The target was a peptidase M15A C-terminal domain-containing protein from Bacillota.

Target sequence: MALKNFTPDEFKCYCGCGLDVCEKLKGFAQNLRDYFGWPLVISSGARCPPVNRAEGGVPDSCHLTGEAFDGYFPGHMNEAVMQHMADFAVGQGIGVIRYPNQLFCHFQVYPRNSITY

Starting minibinder: NEEREYLDRLIEKVKFRARRNGGISPRVLHSILGSEKVLALAEKYLSPAAFAAFKRLLAKYNQ

This is the structural model for those sequences.
């Protein structure tokens, strides 16, 4: 799918294996970009098992199946913005985890309460 | 400018990962910045000095 503000490679696993994020989440990323009006960086998309281990991901991470991505707005992140991103995700039926110490949010297909790490 | 924004997102992704991990592996760096498409955009939009630094960064991590 061609998105207005992303190229297809931005969501794919870094190893080149072709593992990709599902279309539901790519659509959500575009919605998030449209709503906030700032460039959204996909800091991590799909992660195959070796990449997931190298990134320190948990063994059952939604990144392994392309059902998650991590993102942030460079130059705009603070706890209020992260909370707003989390509220937007919840309103779209998207699961979200906030990482205030690292200034990014994790988004996943399956809804869950926004939690802080 | 969509092309410039794309380039800037990729550069920012590398900066983010380098900060988070205290560095970035050559494999990850090249997977993000190492394509001919990205090199062409870097040449088009970066200053000559920044483009030279960009190329040195990629060469430093090339096998």
């Amino acid at each position: 799918m061609a998105l207005k503000n992303f190229t297809p490679d931005e969501f794919k696993c870094y190893c080149g294996c072709g593992l990709d994020v599902c279309e539901k989440l790519k659509g959500f990323a575009q919605n998030l970009r449209d709503y906030f009006g700032w460039p959204l960086v996909i800091s991590s998309g799909a992660r195959c098992p070796p990449v997931n281990r190298a990134e320190g991901g948990v063994p059952d991470s939604c990144h392994l199946t392309g059902e998650a991505f991590d993102g942030y707005f460079p130059g705009h992140m603070n706890e209020a913005v992260m909370q707003h991103m989390a509220d937007f995700a919840v309103g779209q039926g998207i699961g979200v985890i906030r990482y205030p110490n690292q200034l990014f949010c994790h988004f996943q297909v399956y809804p869950r309460n926004s939690i802080t790490y | 400018n969509e092309e410039r924004e794309y380039l800037d997102r990729l550069i920012e992704k590398v900066k983010f990962r380098a900060r988070r991990n205290g560095g970035i592996s050559p494999r990850v760096l090249h997977s993000i910045l190492g394509s001919e498409k990205v090199l062409a955009l870097a040449e088009k939009y970066l200053s000559p000095a920044a483009f030279a630094a960009f190329k040195r960064l990629l060469a430093k991590y090339n096998q």

All structures were computed, and each change in binding reflects how a prediction rated the variant's interface, not a measurement.

## Step 1

The binder received lysine in place of Tyr6, which had rested against the target's Thr7 and Glu10 and hydrogen-bonded to its Asp9. This was likely a setback, so the starting sequence remained the working design. No reliable binding pose emerged; a flexible lysine probably could not reproduce the ring's packing.

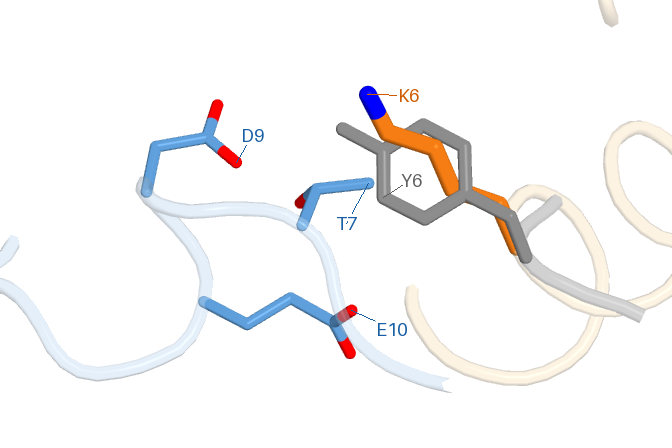
Lysine (orange) in place of Tyr6 (gray), with target residues Thr7, Asp9 and Glu10 (blue). Here and below, any dashes link polar atoms that lie close in one sampled model; the description keeps to bonds found in a majority of the models.

## Step 2

This step combined tyrosine in place of Arg9, leucine in place of Phe16 and isoleucine in place of Arg17. The arginines had formed salt bridges with the target's Glu10 and Glu55, respectively, and Phe16 had lain against its Ser43, Tyr72 and Phe104. So altered, the binder underperformed the working design in the prediction. Its placement was uncertain, and no single replacement could be blamed.

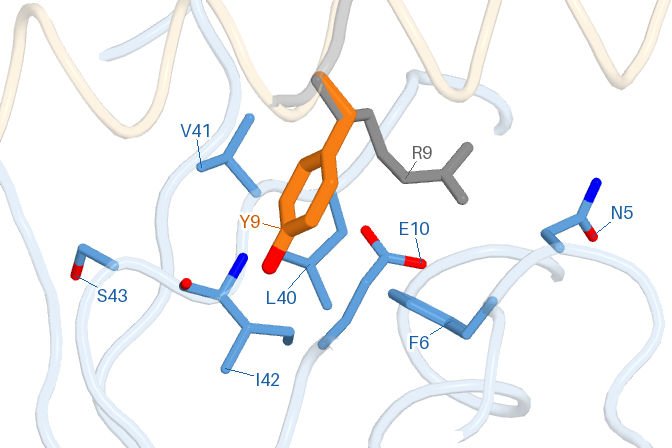
Tyrosine in place of Arg9, overlaid on the earlier pose, near target Asn5, Glu10 and Val41.

## Step 3

Methionine was tried in place of Lys13, which had hydrogen-bonded to the backbone of the target's Glu10 and Ile42. The model suggested that this variant may well bind less avidly, and gave no dependable pose. Methionine has similar reach but lacks the amine that presumably anchored this position.

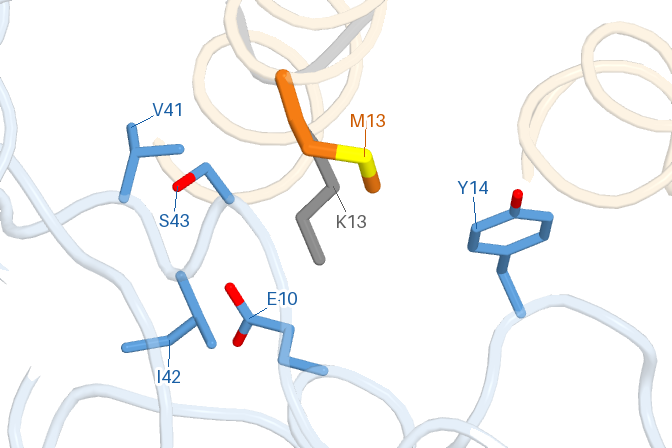
Methionine in place of Lys13, near target Glu10, Ile42 and Ser43.

## Step 4

A variant with tyrosine in place of Phe16, the ring against the target's Ser43, Tyr72 and Phe104, was built from the working design. It was the weaker predicted binder and could not be placed confidently. The added hydroxyl may have crowded this largely aromatic patch.

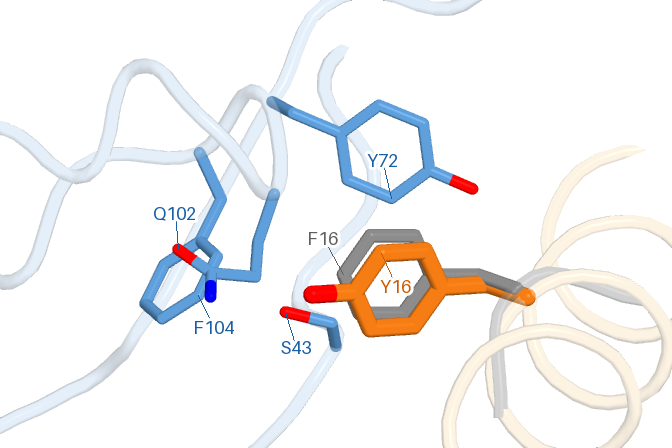
Tyrosine in place of Phe16, near target Ser43, Tyr72 and Phe104.

## Step 5

Tryptophan was introduced in place of Asp8, which had no consistent target contact. This was expected to strengthen the complex greatly, and the variant became the working design. Trp8 packed against the target's Pro39 and Pro74. Proline rings pair well with aromatic faces, and this gain apparently outweighed the binder's Glu12 losing its packing on target Val41 and Tyr72 and a hydrogen bond to the latter.

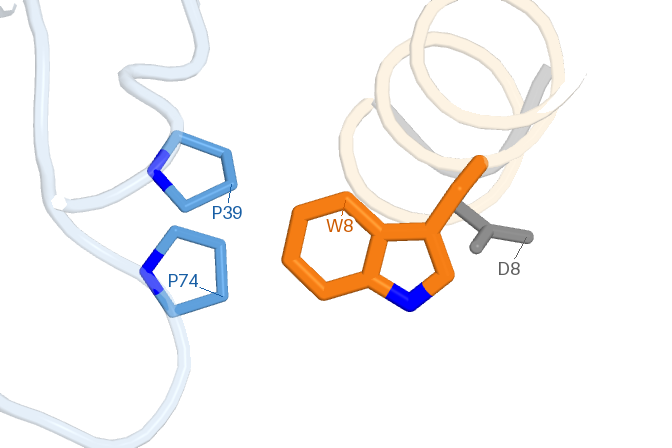
Tryptophan in place of Asp8, with target Pro39 and Pro74.

## Step 6

Next came alanine in place of His30, a second-helix residue without lasting target contact. It was likely a major setback. Ala30 also made no steady contact, but the binder's Arg20 left the target's Gln102 and Phe104, while its Arg17 and Ile24 gained contacts with target Tyr14. The effect was probably indirect, through a shift in pose.

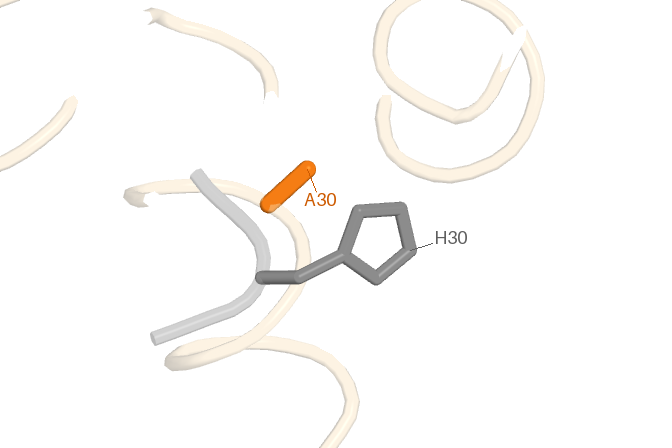
Alanine in place of His30, with the old binder overlaid on the new pose and no target residue close enough to draw.

## Step 7

Glutamate was put in place of Arg9, which had engaged the target's Glu10, Val41 and Asn5 backbone. With it, the modelled binder fell far short of the working design. No trustworthy pose remained, plausibly because a salt bridge had given way to repulsion from target Glu10.

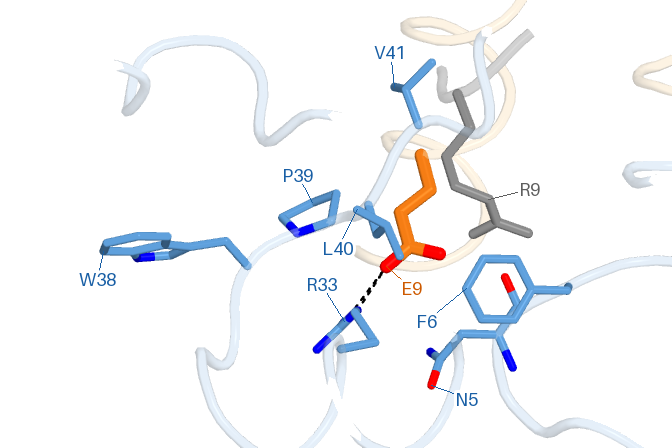
Glutamate in place of Arg9, near target Asn5, Arg33 and Val41.

## Step 8

The binder received phenylalanine in place of Glu12, which had touched the target's Pro74 and made a backbone hydrogen bond with its Tyr72. The prediction pointed to much less avid binding. The pose was unresolved; a bulky ring may fit poorly at this spot.

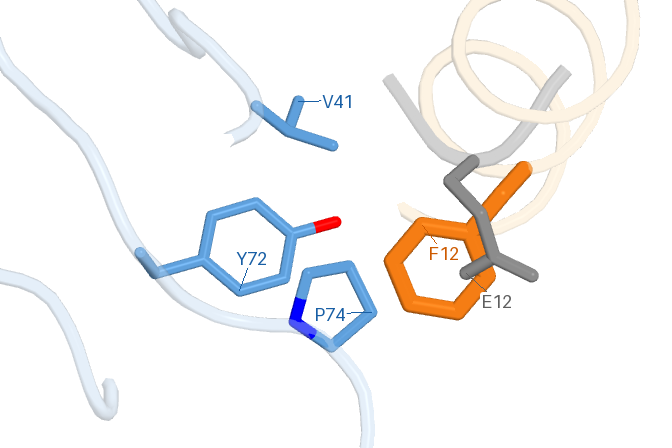
Phenylalanine in place of Glu12, overlaid on the earlier pose, near target Val41, Tyr72 and Pro74.

## Step 9

Phenylalanine in place of Glu12 was combined with histidine in place of both Arg19 and Asn21, neither of which had steadily touched the target. Built from the working design, this variant was the weaker predicted binder. Phe12 kept the glutamate's contacts, His19 stayed free, and His21 packed against and hydrogen-bonded to the target's Glu55. The binder's Tyr6 lost hold of target Asp9. The histidines together may have softened the phenylalanine's cost.

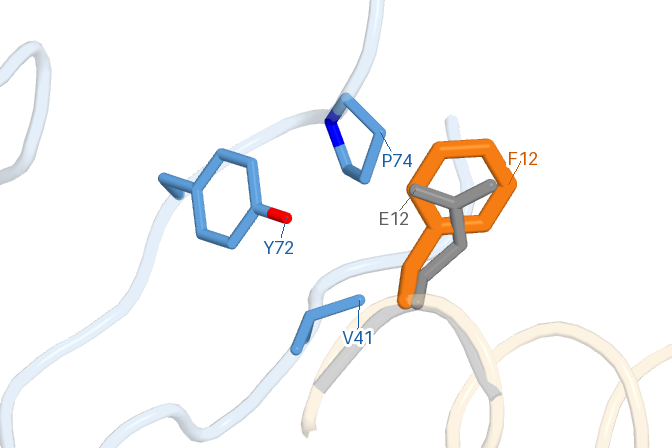
Phenylalanine in place of Glu12, beside target Val41, Tyr72 and Pro74.

## Step 10

This step brought lysine in place of Arg9, isoleucine in place of Arg20 and histidine in place of Asn21. Arg9 had paired with the target's Glu10, Arg20 had contacted its Gln102 and Phe104, and Asn21 had been unengaged. The set was expected to strengthen the complex and was carried forward.

Lys9 preserved the arginine's contacts and added target Pro39, Ile20 packed on target Gln102, and His21 grazed target Glu55. The binder's Arg19 gained a hydrogen bond to the Gln102 backbone, while its Lys13 lost the one to target Glu10. Retained charge with added packing may explain the gain, but no replacement was tested alone.

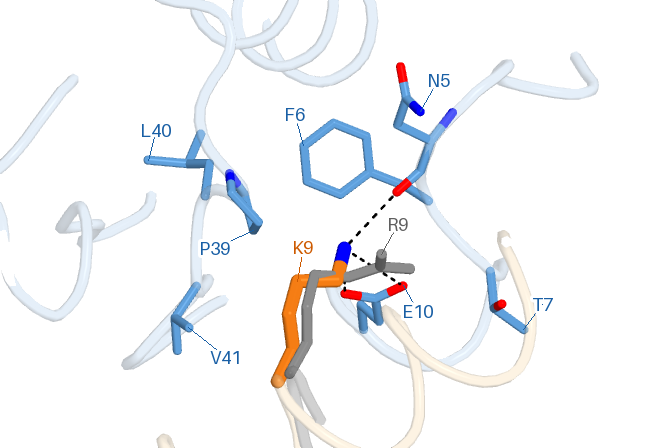
Lysine in place of Arg9, near target Asn5, Glu10, Pro39 and Val41.

## Step 11

Phenylalanine in place of Glu12, still beside the target's Tyr72 and Pro74, was tried in the new working design. It was likely a severe setback. The ring added no contact, and the binder's Lys13 slipped off target Val41. Extra bulk apparently brought no benefit, although the contacts did not explain so large a loss.

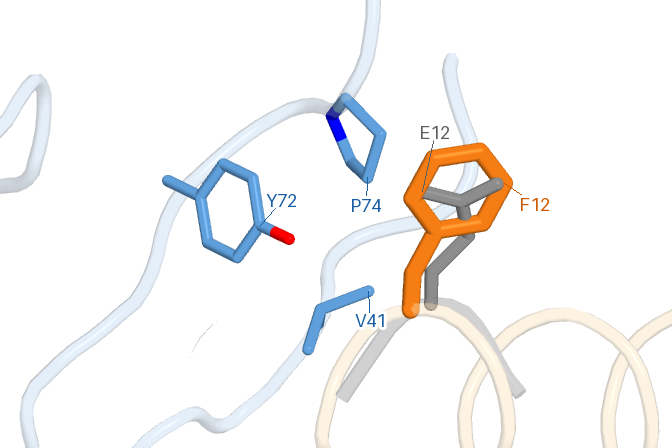
Phenylalanine in place of Glu12, with target Val41, Tyr72 and Pro74.

## Step 12

Leucine was put in place of Val28, which had leaned on the target's Tyr14. With this replacement, the binder was computed to underperform the working design. Leu28 touched the same tyrosine, so the contacts offered no explanation.

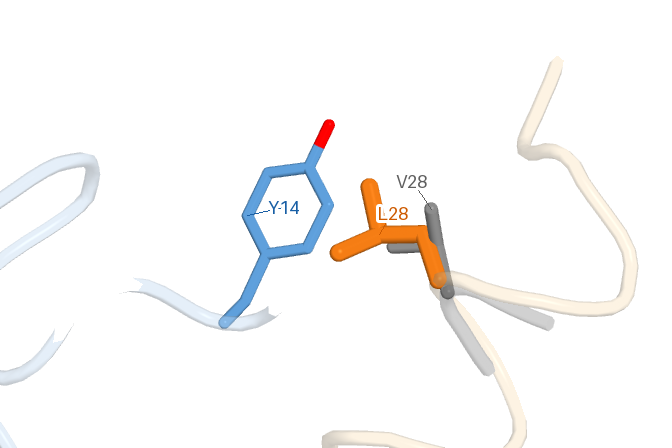
Leucine in place of Val28, beside target Tyr14.

## Step 13

Histidine was tried in place of Arg17, the salt-bridge partner of the target's Glu55. The binder was predicted to bind about as avidly as before, and Arg17 was retained. His17 hydrogen-bonded to the backbone of target Ser43, while the binder's His21 gained a hydrogen bond to Glu55. These bonds may have offset the lost salt bridge.

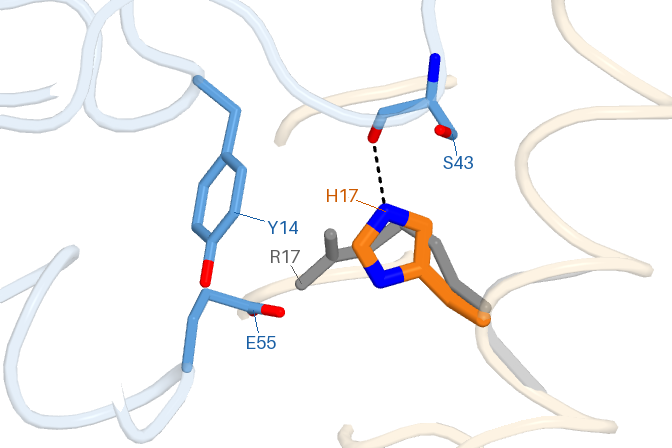
Histidine in place of Arg17, near target Tyr14, Ser43 and Glu55.

## Step 14

A variant was built with glycine in place of Leu10, which had no steady target contact. It was by far the weaker binder in the prediction. Gly10 was likewise unengaged, but the binder's Lys13 lost its hydrogen bond to target Ile42. Glycine favors helices poorly and may have loosened the main binding helix.

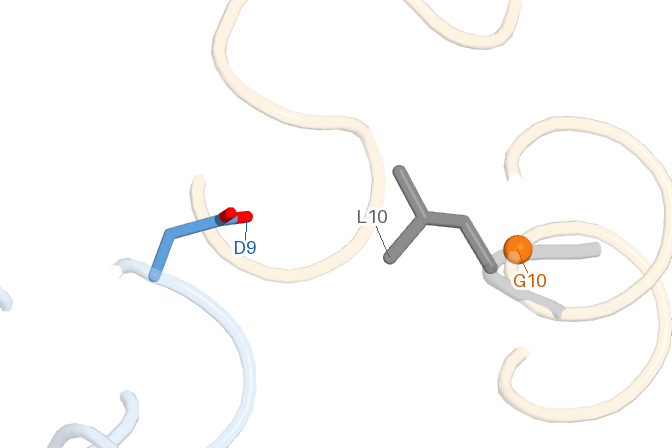
Glycine in place of Leu10, near target Asp9.

## Step 15

Tryptophan was introduced in place of Arg17, which still paired with the target's Glu55. This was expected to weaken the complex. Trp17 packed on target Tyr14 and Glu55 and bonded to the Ser43 backbone. Unlike the histidine variant, this one gained no hydrogen bond to Glu55, which may have left the lost salt bridge uncompensated.

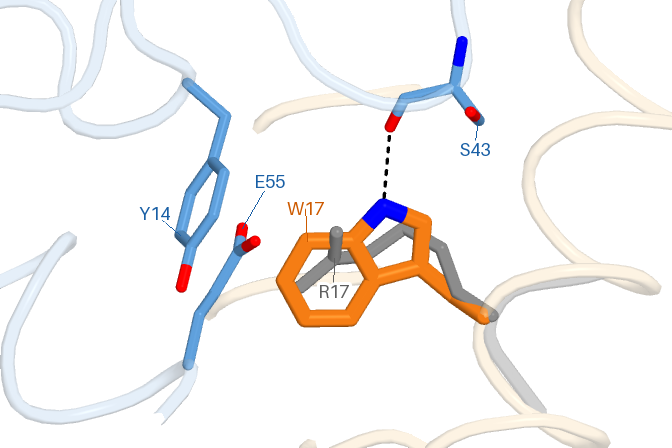
Tryptophan in place of Arg17, near target Tyr14, Ser43 and Glu55.

## Step 16

The binder received arginine in place of Lys9, proline in place of Lys13 and glutamate in place of Arg17. The old residues had engaged the target's Glu10, Ile42 backbone and Glu55, respectively. The combination was likely a major setback, and no credible pose was found. Proline could have kinked the helix and glutamate repelled Glu55, but their effects could not be separated.

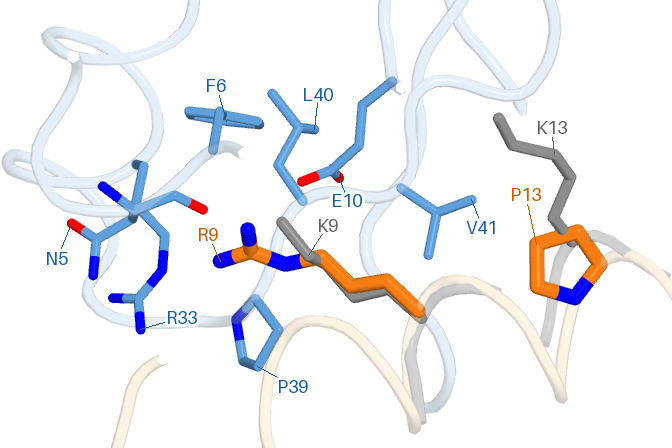
Arginine in place of Lys9 and proline in place of Lys13, overlaid on the earlier pose, near target Asn5, Glu10 and Val41.

## Step 17

Serine was put in place of Phe16, which had covered the target's Ser43, Tyr72 and Phe104. With it, the modelled binder badly underperformed the working design and had no settled pose. Together with the tyrosine result, this suggested a need for a nonpolar ring of phenylalanine's size.

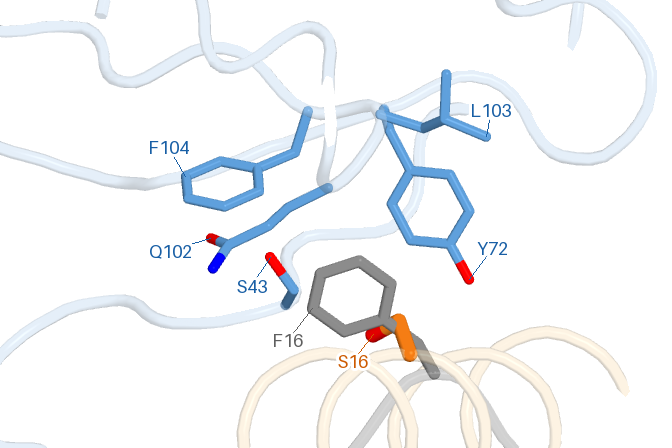
Serine in place of Phe16, near target Ser43, Tyr72 and Phe104.

## Step 18

Tryptophan was tried in place of Tyr6, which had contacted the target's Thr7, Asp9 and Glu10. The model indicated that this binder may well bind far less avidly. Trp6 touched only Thr7. Since lysine had also fared poorly, tyrosine's particular shape and hydroxyl probably suited this polar loop.

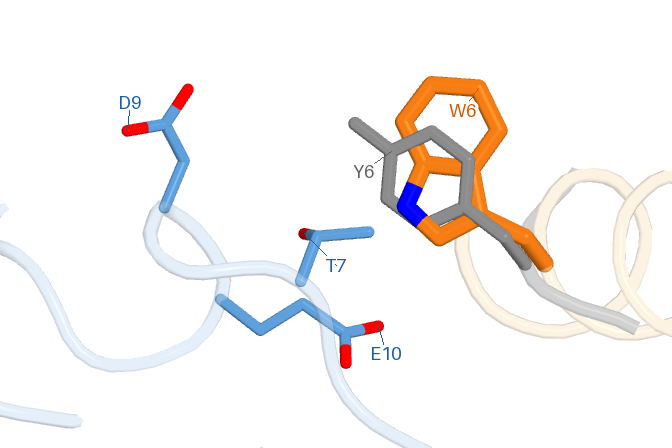
Tryptophan in place of Tyr6, near target Thr7, Asp9 and Glu10.

## Step 19

A variant with aspartate in place of Ala50, a fourth-helix residue without steady target contact, was built from the working design. It was the stronger predicted binder and was adopted.

Asp50 only brushed the target's Asp9 and Glu10, whose like charges offered no obvious attraction. Elsewhere, the binder's Ser47, Pro48 and His21 gained packing on target Tyr14, Cys15 and Glu55, respectively, while its Tyr6 left Asp9 and its Val28 left Tyr14. The benefit probably came from this repositioning.

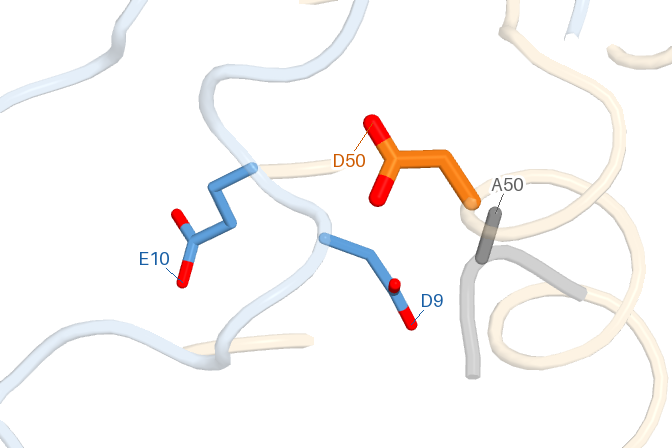
Aspartate in place of Ala50, with the old binder overlaid on the new pose, near target Asp9 and Glu10.

## Final design

The best design carried Trp8, Lys9, Ile20, His21 and Asp50. Its interface was modelled with confidence, and it was predicted to bind far better than the start.

Final sequence: NEEREYLWKLIEKVKFRARIHGGISPRVLHSILGSEKVLALAEKYLSPADFAAFKRLLAKYNQ

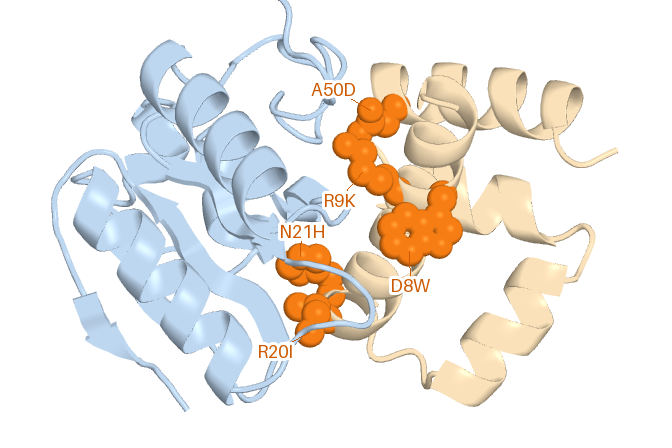
The final complex, with the target pale blue, the binder pale orange and the replaced side chains as orange spheres.

## What the predictions favored

The binder's first helix carried most of the interface. The predictions favored aromatic residues matched to their sites: Tyr6 against the target's Thr7 and Glu10, Trp8 against its Pro39 and Pro74, and Phe16 against its Ser43, Tyr72 and Phe104. They also favored a positive charge at binder position 9 for target Glu10, lysine at 13 for the target's Ile42 backbone, and arginine or histidine at 17 near target Ser43 and Glu55.

Ile20 on target Gln102 and His21 on target Glu55 were supported only as a set with Lys9. The binder's Glu5 paired with target Arg33 but was never varied. Asp50 seemed to help indirectly, with binder residues 44 and 47–49 meeting the target's loop around Asp9 and Tyr14–Gly16.

The predictions disfavored an acid at binder position 9, phenylalanine at 12, methionine at 13, tryptophan at 17, leucine at 28 and every replacement tried at 6 and 16. They also argued against trimming Leu10 or His30, although neither steadily touched the target.